The target was the JAB domain-containing protein of uncultured Duncaniella sp.

Target sequence: MKSYNIPIVKMIYVSDNYDMPQLKCSKDAFKAFRNSYDDGEIGMQEFFKVAYLNRANKLIGIHTVSIGGTASTVVDIKILLSGALTAKAESIMLCHNHPSGNRRPSCMDDNLTKKIVSAAALFEMKVLDHIIITPDPKAYYSYADEGKI

Starting antibody Fv, numbered sequentially along each chain: VH: DVQLQESGPSLVKPSQTLSLTCSVTGDTTSMDQSSWIRKFPGNRLEYMGYVNYDGDTFYNPSLKSRISITRDTSKNQYYLDLNSVTTEDTATYYCANSSFRYWGQGTLVTVSA VL: DIVLTQSPATLSVTPGNSVSLSCRASQSVRRDLHWYQQKSHESPRLLIKYTRWLLSGIPSRFRGRGRGTRFRLSINSVETEDFGMYFCQQVKKTLLTFGGGTKLEIK

In silico complex, binder last:
């Protein structure tokens, strides 16, 4: 019988900020997501971001899941959910930007949103909103406010 | 934004079928599902069921032998049929989308001989 | 079926005062509970999703809390426009159910 080294997997979550903002509505989510972009990023290319929230809807962190694409962004739901589970998120919020300035979701955006909602539900995790950001600093689309989730 | 409006008869005789239409206008991308809810005299709300964009349905078990919820995607209309009504089916009937963000104005249906 | 019991049935308050409305579930719904306002001759208006998520256009004086089987809707400094019926709704099970309502009226 041959012996072999057994890999060890450890999961570590470290937080050094105990004064995290509580998000109460889509406008709060928009502000938090907007602040996570560097200057000029919103107009250049698409980013897909996820905000992880605890049971009190306090922001645990924001994770940029994918970068790039001009027509669509491929989102790996396994990466999205692994981040949410590692952070022990009770709820998540989604965000992506349209460099074009068009706030309206595409059919592809809608289908991806439904898929993420279904996948999160298997882990008893809620998707509270999906925000679409444009270069206009005051404008956004909210799936929750428009009744789509 | 989407707008929903219920239409149909305001008076139905016992043992007949109550038939209502929910008409949808505006941004229909927010209308992924049509739910039906009724409010009885005395302010009790009852969830009746839904039909979704795939045509799948769910019916309240207390109604499942009498209820049918259907749709016509070409007309953006959703339909509620409730068979064999009694005076206990007198209520205001509402349609709503899946998130309950959008509701119709409601239509009062009285079941009386 | 999950039964939701709201109390009190009627709550009389002077504008400017704060109130708290109760909703109790017959079994755990975790945080899958919504709150609605319904004024006379109007459709229900969704106020709060998932216990505490406030919809756009709803004043910040509305606040939800609770989990499991016990939930509350608070209104700080009630305004005259807040009078009407309030309903809770559970969305944990596919068969959605509503509470019996609390009437908020001027004292």
């Amino acid at each position: 019988m041959k012996s072999y080294n057994i890999p060890i997997v450890k999961m570590i979550y470290v937080s050094d900020n105990y004064d995290m903002p509580q998000l109460k509505c889509s406008k709060d989510a928009f502000k938090a997501f907007r602040n996570s972009y560097d200057d000029g990023e919103i107009g250049m290319q698409e980013f897909f971001k996820v905000a992880y929230l605890n049971r009190a809807n306090k922001l645990i962190g924001i994770h940029t899941v994918s970068i790039g694409g001009t027509a669509s962004t491929v989102v790996d739901i396994k990466i999205l959910l692994s981040g949410a589970l590692t952070a022990k998120a009770e709820s998540i919020m989604l965000c992506h930007n349209h460099p074009s300035g068009n706030r309206r979701p595409s059919c592809m955006d809608d289908n991806l949103t439904k898929k993420i909602v279904s996948a999160a539900a298997l882990f008893e995790m809620k998707v509270l909103d999906h925000i679409i950001i444009t270069p206009d600093p005051k404008a956004y689309y909210s799936y929750a406010d428009e009744g789509k989730i | 934004d989407v707008q929903l409006q219920e239409s149909g008869p305001s008076l139905v005789k016992p043992s007949q079928t109550l038939s209502l239409t929910c008409s949808v206008t505006g941004d229909t991308t927010s209308m992924d599902q049509s739910s039906w809810i009724r409010k009885f005299p005395g302010n009790r709300l009852e969830y009746m069921g839904y039909v979704n964009y795939d045509g799948d349905t769910f019916y309240n078990p207390s109604l499942k032998s009498r209820i049918s919820i259907t749709r016509d995607t070409s007309k953006n209309q959703y339909y509620l049929d409730l068979n064999s009504v009694t005076t206990e089916d007198t209520a205001t009937y509402y349609c709503a989308n899946s998130s309950f963000r959008y509701w119709g104005q409601g239509t009062l249906v009285t079941v009386s001989a | 079926d999950i039964v939701l019991t709201q109390s009190p049935a009627t709550l009389s308050v002077t504008p400017g005062n704060s109130v708290s409305l109760s909703c109790r579930a017959s079994q755990s719904v975790r945080r899958d509970l919504h709150w609605y306002q319904q004024k006379s001759h109007e459709s229900p208006r969704l106020l709060i999703k998932y216990t505490r998520w406030l919809l756009s256009g709803i004043p910040s004086r509305f606040r939800g809390r609770g989990r499991g089987t016990r939930f509350r809707l608070s209104i700080n400094s009630v305004e005259t426009e807040d009078f009407g019926m309030y309903f809770c709704q559970q969305v944990k099970k596919t068969l959605l159910t509503f509470g019996g309502g609390t009437k908020l009226e001027i004292k």

Every structure and binding outcome described here came from computation, not from experiment.

If VL S56T was introduced, binding was predicted to stay about the same as in the starting design, which remained the reference. In CDR-L2, serine rested against target D145 and hydrogen-bonded to it through its own backbone. Threonine also packed and bonded there, so its extra methyl group apparently added little.

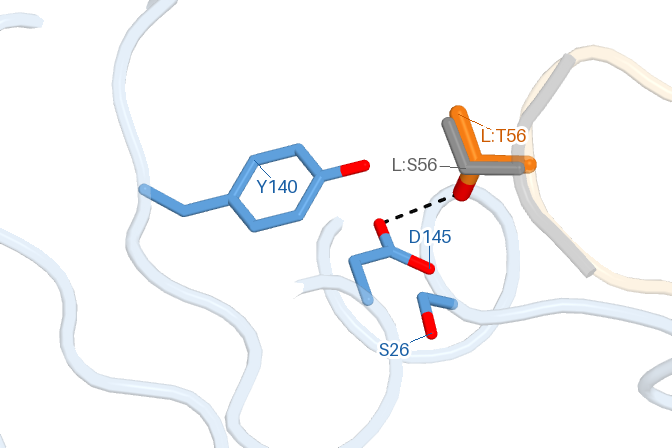
VL S56T beside target S26, Y140 and D145, with the old side chain in gray, the new one in orange and target residues in blue. Only one of the repeated predictions is pictured each time, with dashes for its possible hydrogen bonds; the text counts only contacts that most of the models share.

Adding VL R30K was expected to make little difference to binding. This CDR-L1 arginine formed salt bridges with target E90 and E124 and lay against the latter, whereas lysine kept only the E124 bridge. The E90 pairing therefore seemed dispensable. The reference kept its arginine.

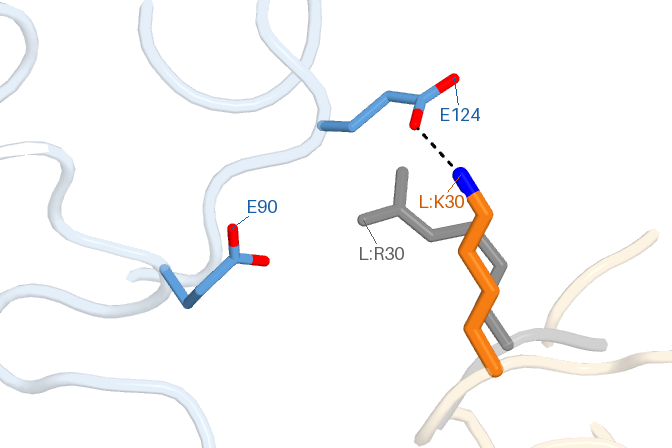
VL R30K with target E90 and E124.

With VH S30A/VL R31K in place, the binder roughly matched the reference in predicted binding, and neither substitution was kept. Alanine in CDR-H1 lost the serine's hydrogen bond to the target E146 backbone. Lysine in CDR-L1 preserved the bond to target S91 but gave up the arginine's contacts with E90 and K126. A new salt bridge from VL R67 to target E90 may have offset these losses.

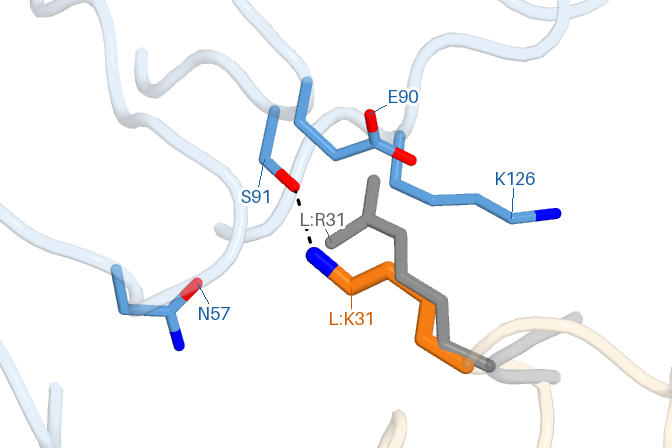
VL R31K among target N57, E90, S91 and K126.

Modelled engagement of the target fell sharply in the VL K49Q variant, which was dropped. This framework lysine had hydrogen-bonded to the backbone of I149, the last residue of the target sequence. Glutamine is shorter and uncharged, and may have been unable to replace it. However, the variant could not be placed reliably on the target, so there were no new contacts to confirm that reading.

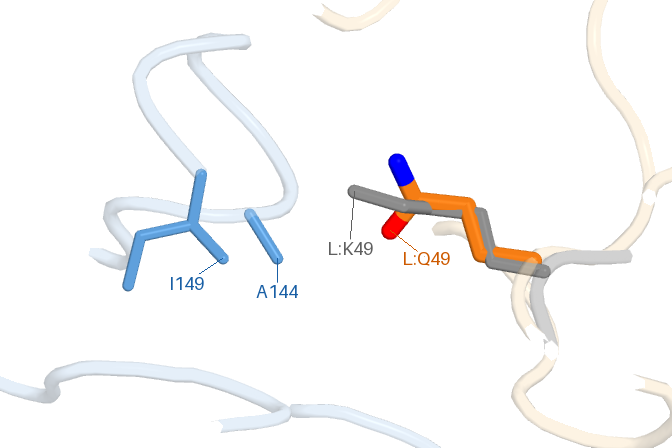
VL K49Q with target A144 and I149.

After VL L54F, the binder was predicted to hold the target more tightly, and this variant became the reference. Leucine and phenylalanine made the same main-chain hydrogen bond from CDR-L2 to the backbone of target K24, so the local contacts did not explain the gain. A salt bridge appeared elsewhere, between VL K92 and target E124, but its link to the substitution was unclear.

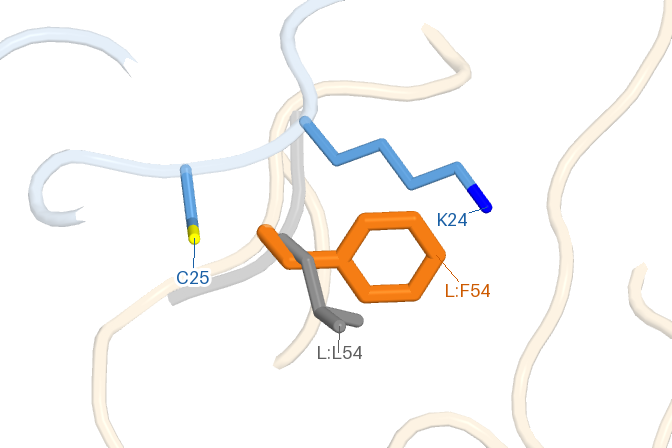
VL L54F next to target K24 and C25.

If VL Y50L/L55F was introduced, binding was predicted to weaken, so the pair was set aside. In CDR-L2, tyrosine 50 had covered target K126 and L128, while leucine reached only K126. Phenylalanine 55 settled against target A144, which the original leucine had only grazed. VL K49 gained a bond to the target L128 backbone, and the VL K92 salt bridge disappeared. Losing the broad tyrosine ring was a plausible cost, though neither substitution was tested alone.

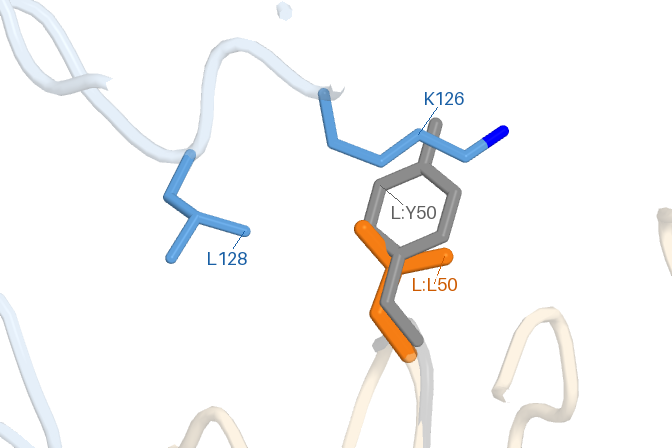
VL Y50L with target K126 and L128.

Adding VH S30Y/VL K49I was expected to make binding much weaker, and the reference stood. VH S30 made only glancing contact in the current reference, whereas tyrosine hydrogen-bonded to target E146 and lay against E146 and K148. Isoleucine at VL 49 lost the bond to the target I149 backbone and found no lasting replacement, while VL R63 came near the like-charged target K24. Together with VL K49Q, this pointed to the missing lysine, without excluding a cost from the tyrosine.

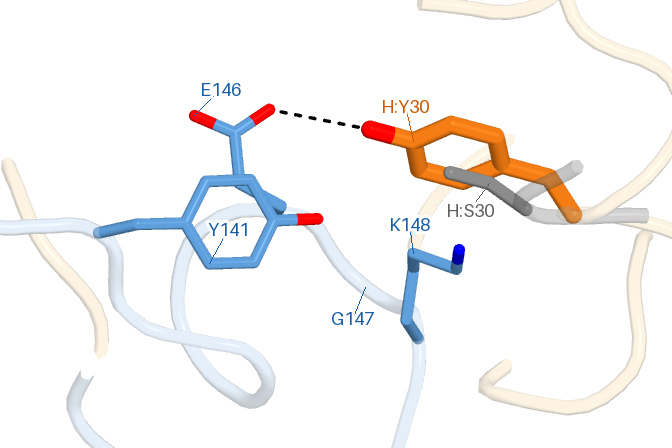
VH S30Y near target Y141, E146, G147 and K148.

With VL W53Y in place, the binder outperformed the reference in predicted binding and replaced it. The CDR-L2 tryptophan had packed against target L23, K24, C25, M93 and L128. Tyrosine let go of L23 but kept the rest, added packing against D129, and hydrogen-bonded to D129 and the S26 backbone. VL R52 also gained contact with target A56. This patch seemed to suit an aromatic ring tipped with a hydroxyl, able to cover the nonpolar surface and bond to the polar groups beside it.

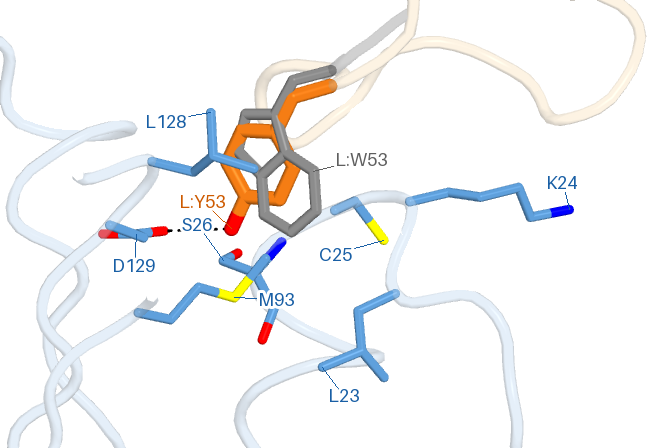
VL W53Y among target L23, K24, C25, S26, M93, L128 and D129.

Computed engagement intensified in the VH S99T/VL R52L variant, and both substitutions entered the reference. In CDR-H3, threonine retained the serine's packing against target G147 and its bond to that residue's backbone, and also reached I149. In CDR-L2, leucine touched target A56 and N57 as arginine had, but without a positive charge near target R55. VH S30 regained its bond to the target E146 backbone. Extra packing, reduced repulsion or both could have accounted for the gain.

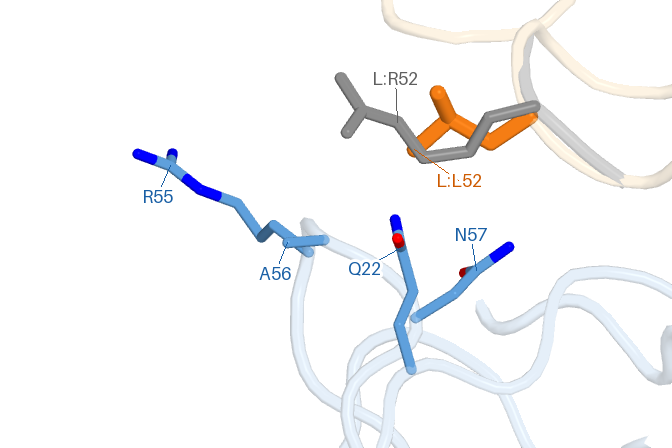
VL R52L beside target Q22, R55, A56 and N57.

After VH T29V/VL D32Y, the modelled hold on the target was looser than that of the reference, and both substitutions were discarded. Valine, lacking a hydroxyl, lost the CDR-H1 threonine's hydrogen bond to target K148. Tyrosine in CDR-L1 replaced the aspartate's salt bridge to target K126 with packing alone. VH S30 and VL R31 also lost hydrogen bonds, and new contacts from VL R30 and R31 apparently did not compensate. Either substitution could have been responsible.

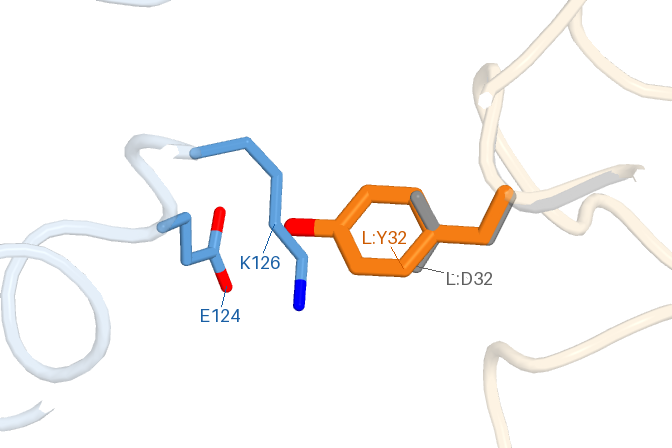
VL D32Y with target E124 and K126.

If VH Y53E was introduced, predicted binding stayed about the same, and the reference was unchanged. The CDR-H2 tyrosine had no persistent contact with the target, while glutamate formed a salt bridge with target K114. That bridge may have been too exposed to water to contribute much, or been offset by the loss of the bond between VL R31 and target S91.

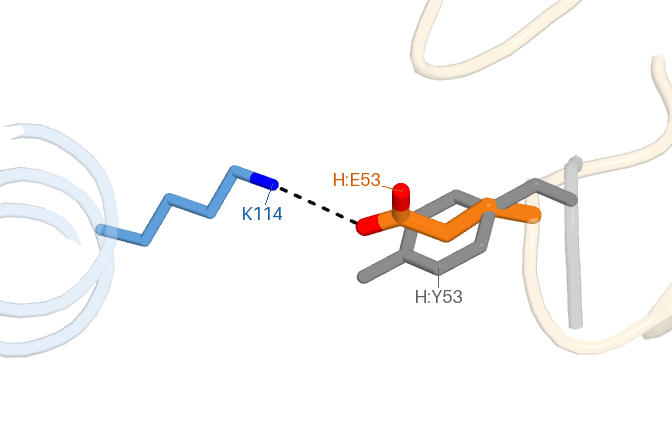
VH Y53E with target K114.

Adding VL Y53H/S56R was expected to weaken binding, and the pair was not retained. Histidine touched only target C25, giving up the tyrosine's wider packing and its bonds to S26 and D129. Arginine preserved the serine's contacts with target D145 and added salt bridges to D145 and E146. The likeliest reading was that these new charge pairs could not make up for the smaller ring at VL 53.

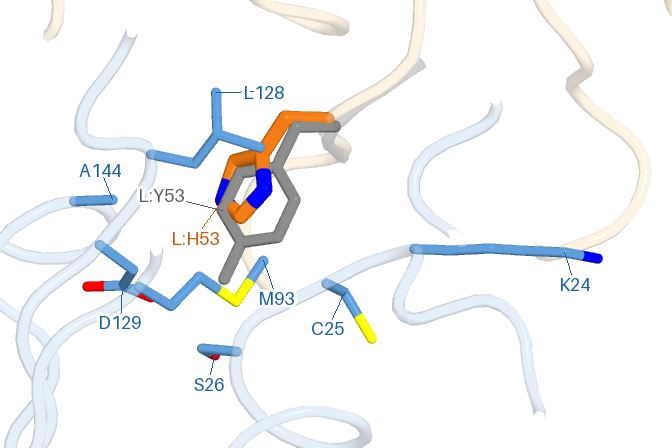
VL Y53H among target K24, C25, S26, M93, L128 and D129.

With VL L52E in place, the binder underperformed the reference in the prediction, so leucine stayed. Glutamate gained a hydrogen bond to target Q22 and still touched N57, but lost the packing against A56. VL R31 also lost its bonds to target N57 and S91. Although target R55 was nearby, no salt bridge formed, and the site appeared better served by a nonpolar side chain.

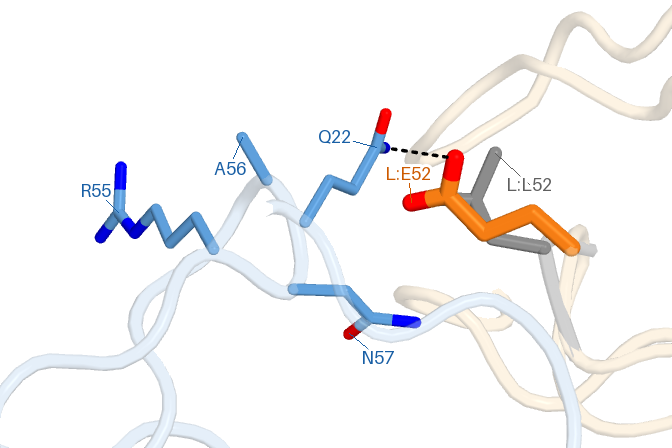
VL L52E near target Q22, R55, A56 and N57.

Predicted engagement waned greatly in the VL Y53L/F54L variant, which was rejected. Leucine 53 touched only target C25 and L128 and could form none of the tyrosine's side-chain hydrogen bonds. Leucine 54 kept the main-chain bond to target K24 but lost the packing that phenylalanine made against it in this reference. Both losses probably mattered, since leucine had already proved less favorable at VL 54 and the earlier variant with a smaller residue at VL 53 had also fallen behind.

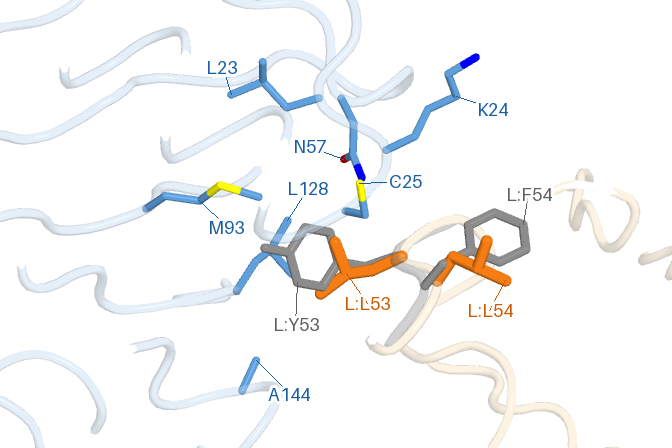
VL Y53L/F54L with target L23, K24, C25, M93 and L128.

After VH T99I, the binder was predicted to hold the target more loosely than the reference did, and threonine was kept. Isoleucine still packed against target G147 and I149, but had no hydroxyl to bond to the G147 backbone. The bond from VH S30 to target E146 also disappeared. Packing alone seemed insufficient at this CDR-H3 position.

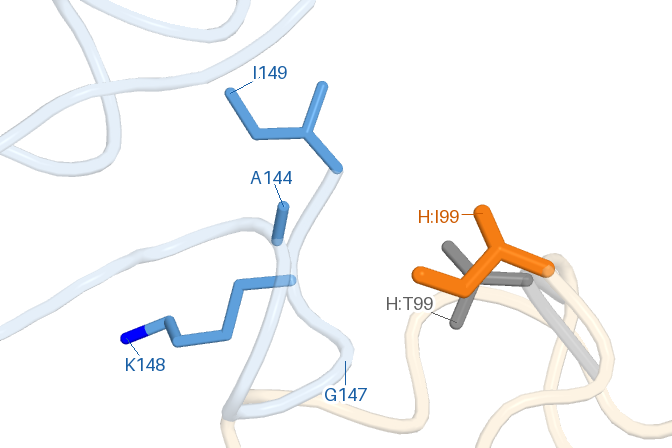
VH T99I beside target A144, G147, K148 and I149.

If VL L55D was introduced, binding was computed to weaken, and the substitution was left out. Leucine had only brushed A144 and D145 in a helix of the target. Aspartate put a negative charge close to D145, so repulsion probably imposed a cost at a position that had made little contact before.

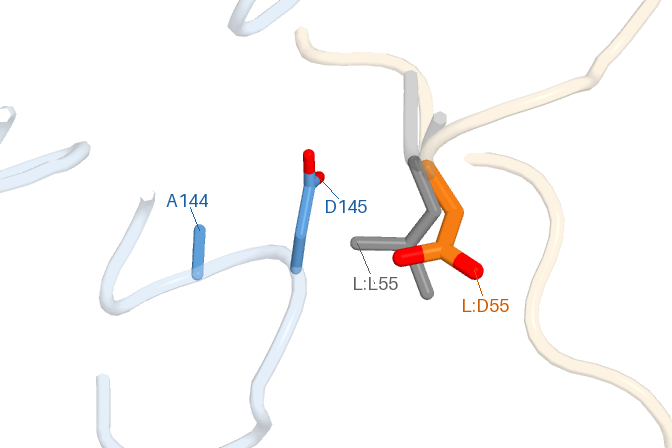
VL L55D next to target A144 and D145.

Adding VH Y53R was expected to leave binding essentially unchanged, and it was not adopted. Neither tyrosine nor arginine made a stable contact with the target. With aromatic, acidic and basic residues all faring alike, this CDR-H2 position appeared to matter little.

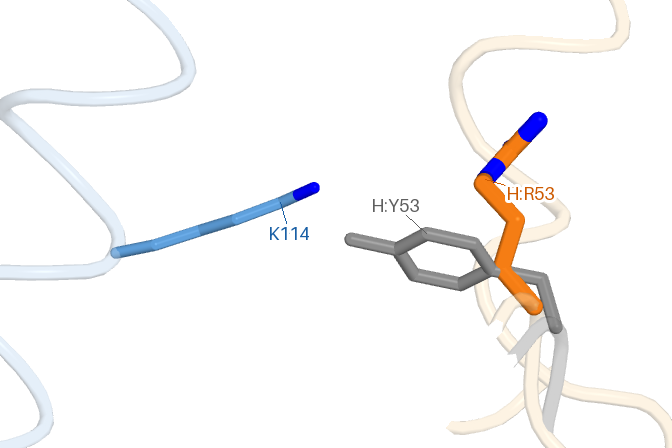
VH Y53R with target K114.

The best design overall carried VH S99T and VL R52L/W53Y/L54F. It was predicted to bind far better than the starting design, and its interface was modelled with confidence.

Final sequence: VH: DVQLQESGPSLVKPSQTLSLTCSVTGDTTSMDQSSWIRKFPGNRLEYMGYVNYDGDTFYNPSLKSRISITRDTSKNQYYLDLNSVTTEDTATYYCANSTFRYWGQGTLVTVSA VL: DIVLTQSPATLSVTPGNSVSLSCRASQSVRRDLHWYQQKSHESPRLLIKYTLYFLSGIPSRFRGRGRGTRFRLSINSVETEDFGMYFCQQVKKTLLTFGGGTKLEIK

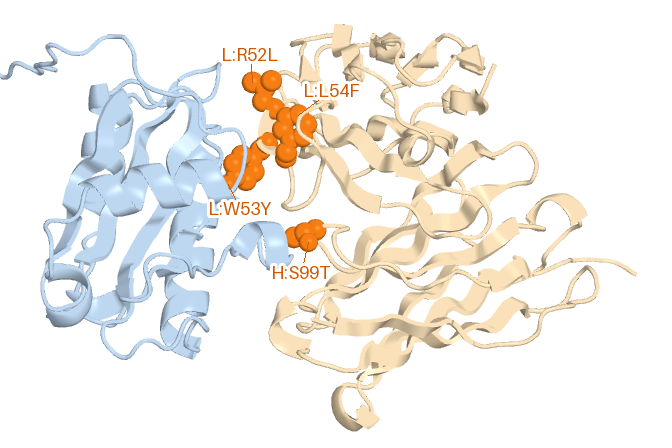
The whole final complex, with the target in pale blue, the binder in pale orange and the side chains that differ from the start as orange spheres.

The predictions favored an interface built around an aromatic CDR-L2. Tyrosine was the best residue tried at VL 53, covering target K24, C25, M93 and L128 while bonding to S26 and D129. Phenylalanine was preferred to leucine at VL 54, beside target K24, and leucine to glutamate at VL 52, against A56 and N57. VL Y50 and the acidic VL D32, both meeting target K126, looked worth preserving, although each was changed only as part of a pair.

At the target's C-terminal end, the predictions favored side chains able to hydrogen-bond to its backbone. These included lysine at VL 49 for target I149 and a small hydroxyl-bearing residue at VH 99 for G147. VH N97, R101 and Y102 bonded to the same stretch but were never varied.

The variants predicted to bind worst had lost either VL K49 or both rings at VL 53 and 54. Acidic residues at VL 52 or 55 and a purely nonpolar side chain at VH 99 were also disfavored. VH 53 tolerated either charge, and VL 30 and 56 accepted conservative substitutions, but extra salt bridges were no dependable route to tighter predicted binding.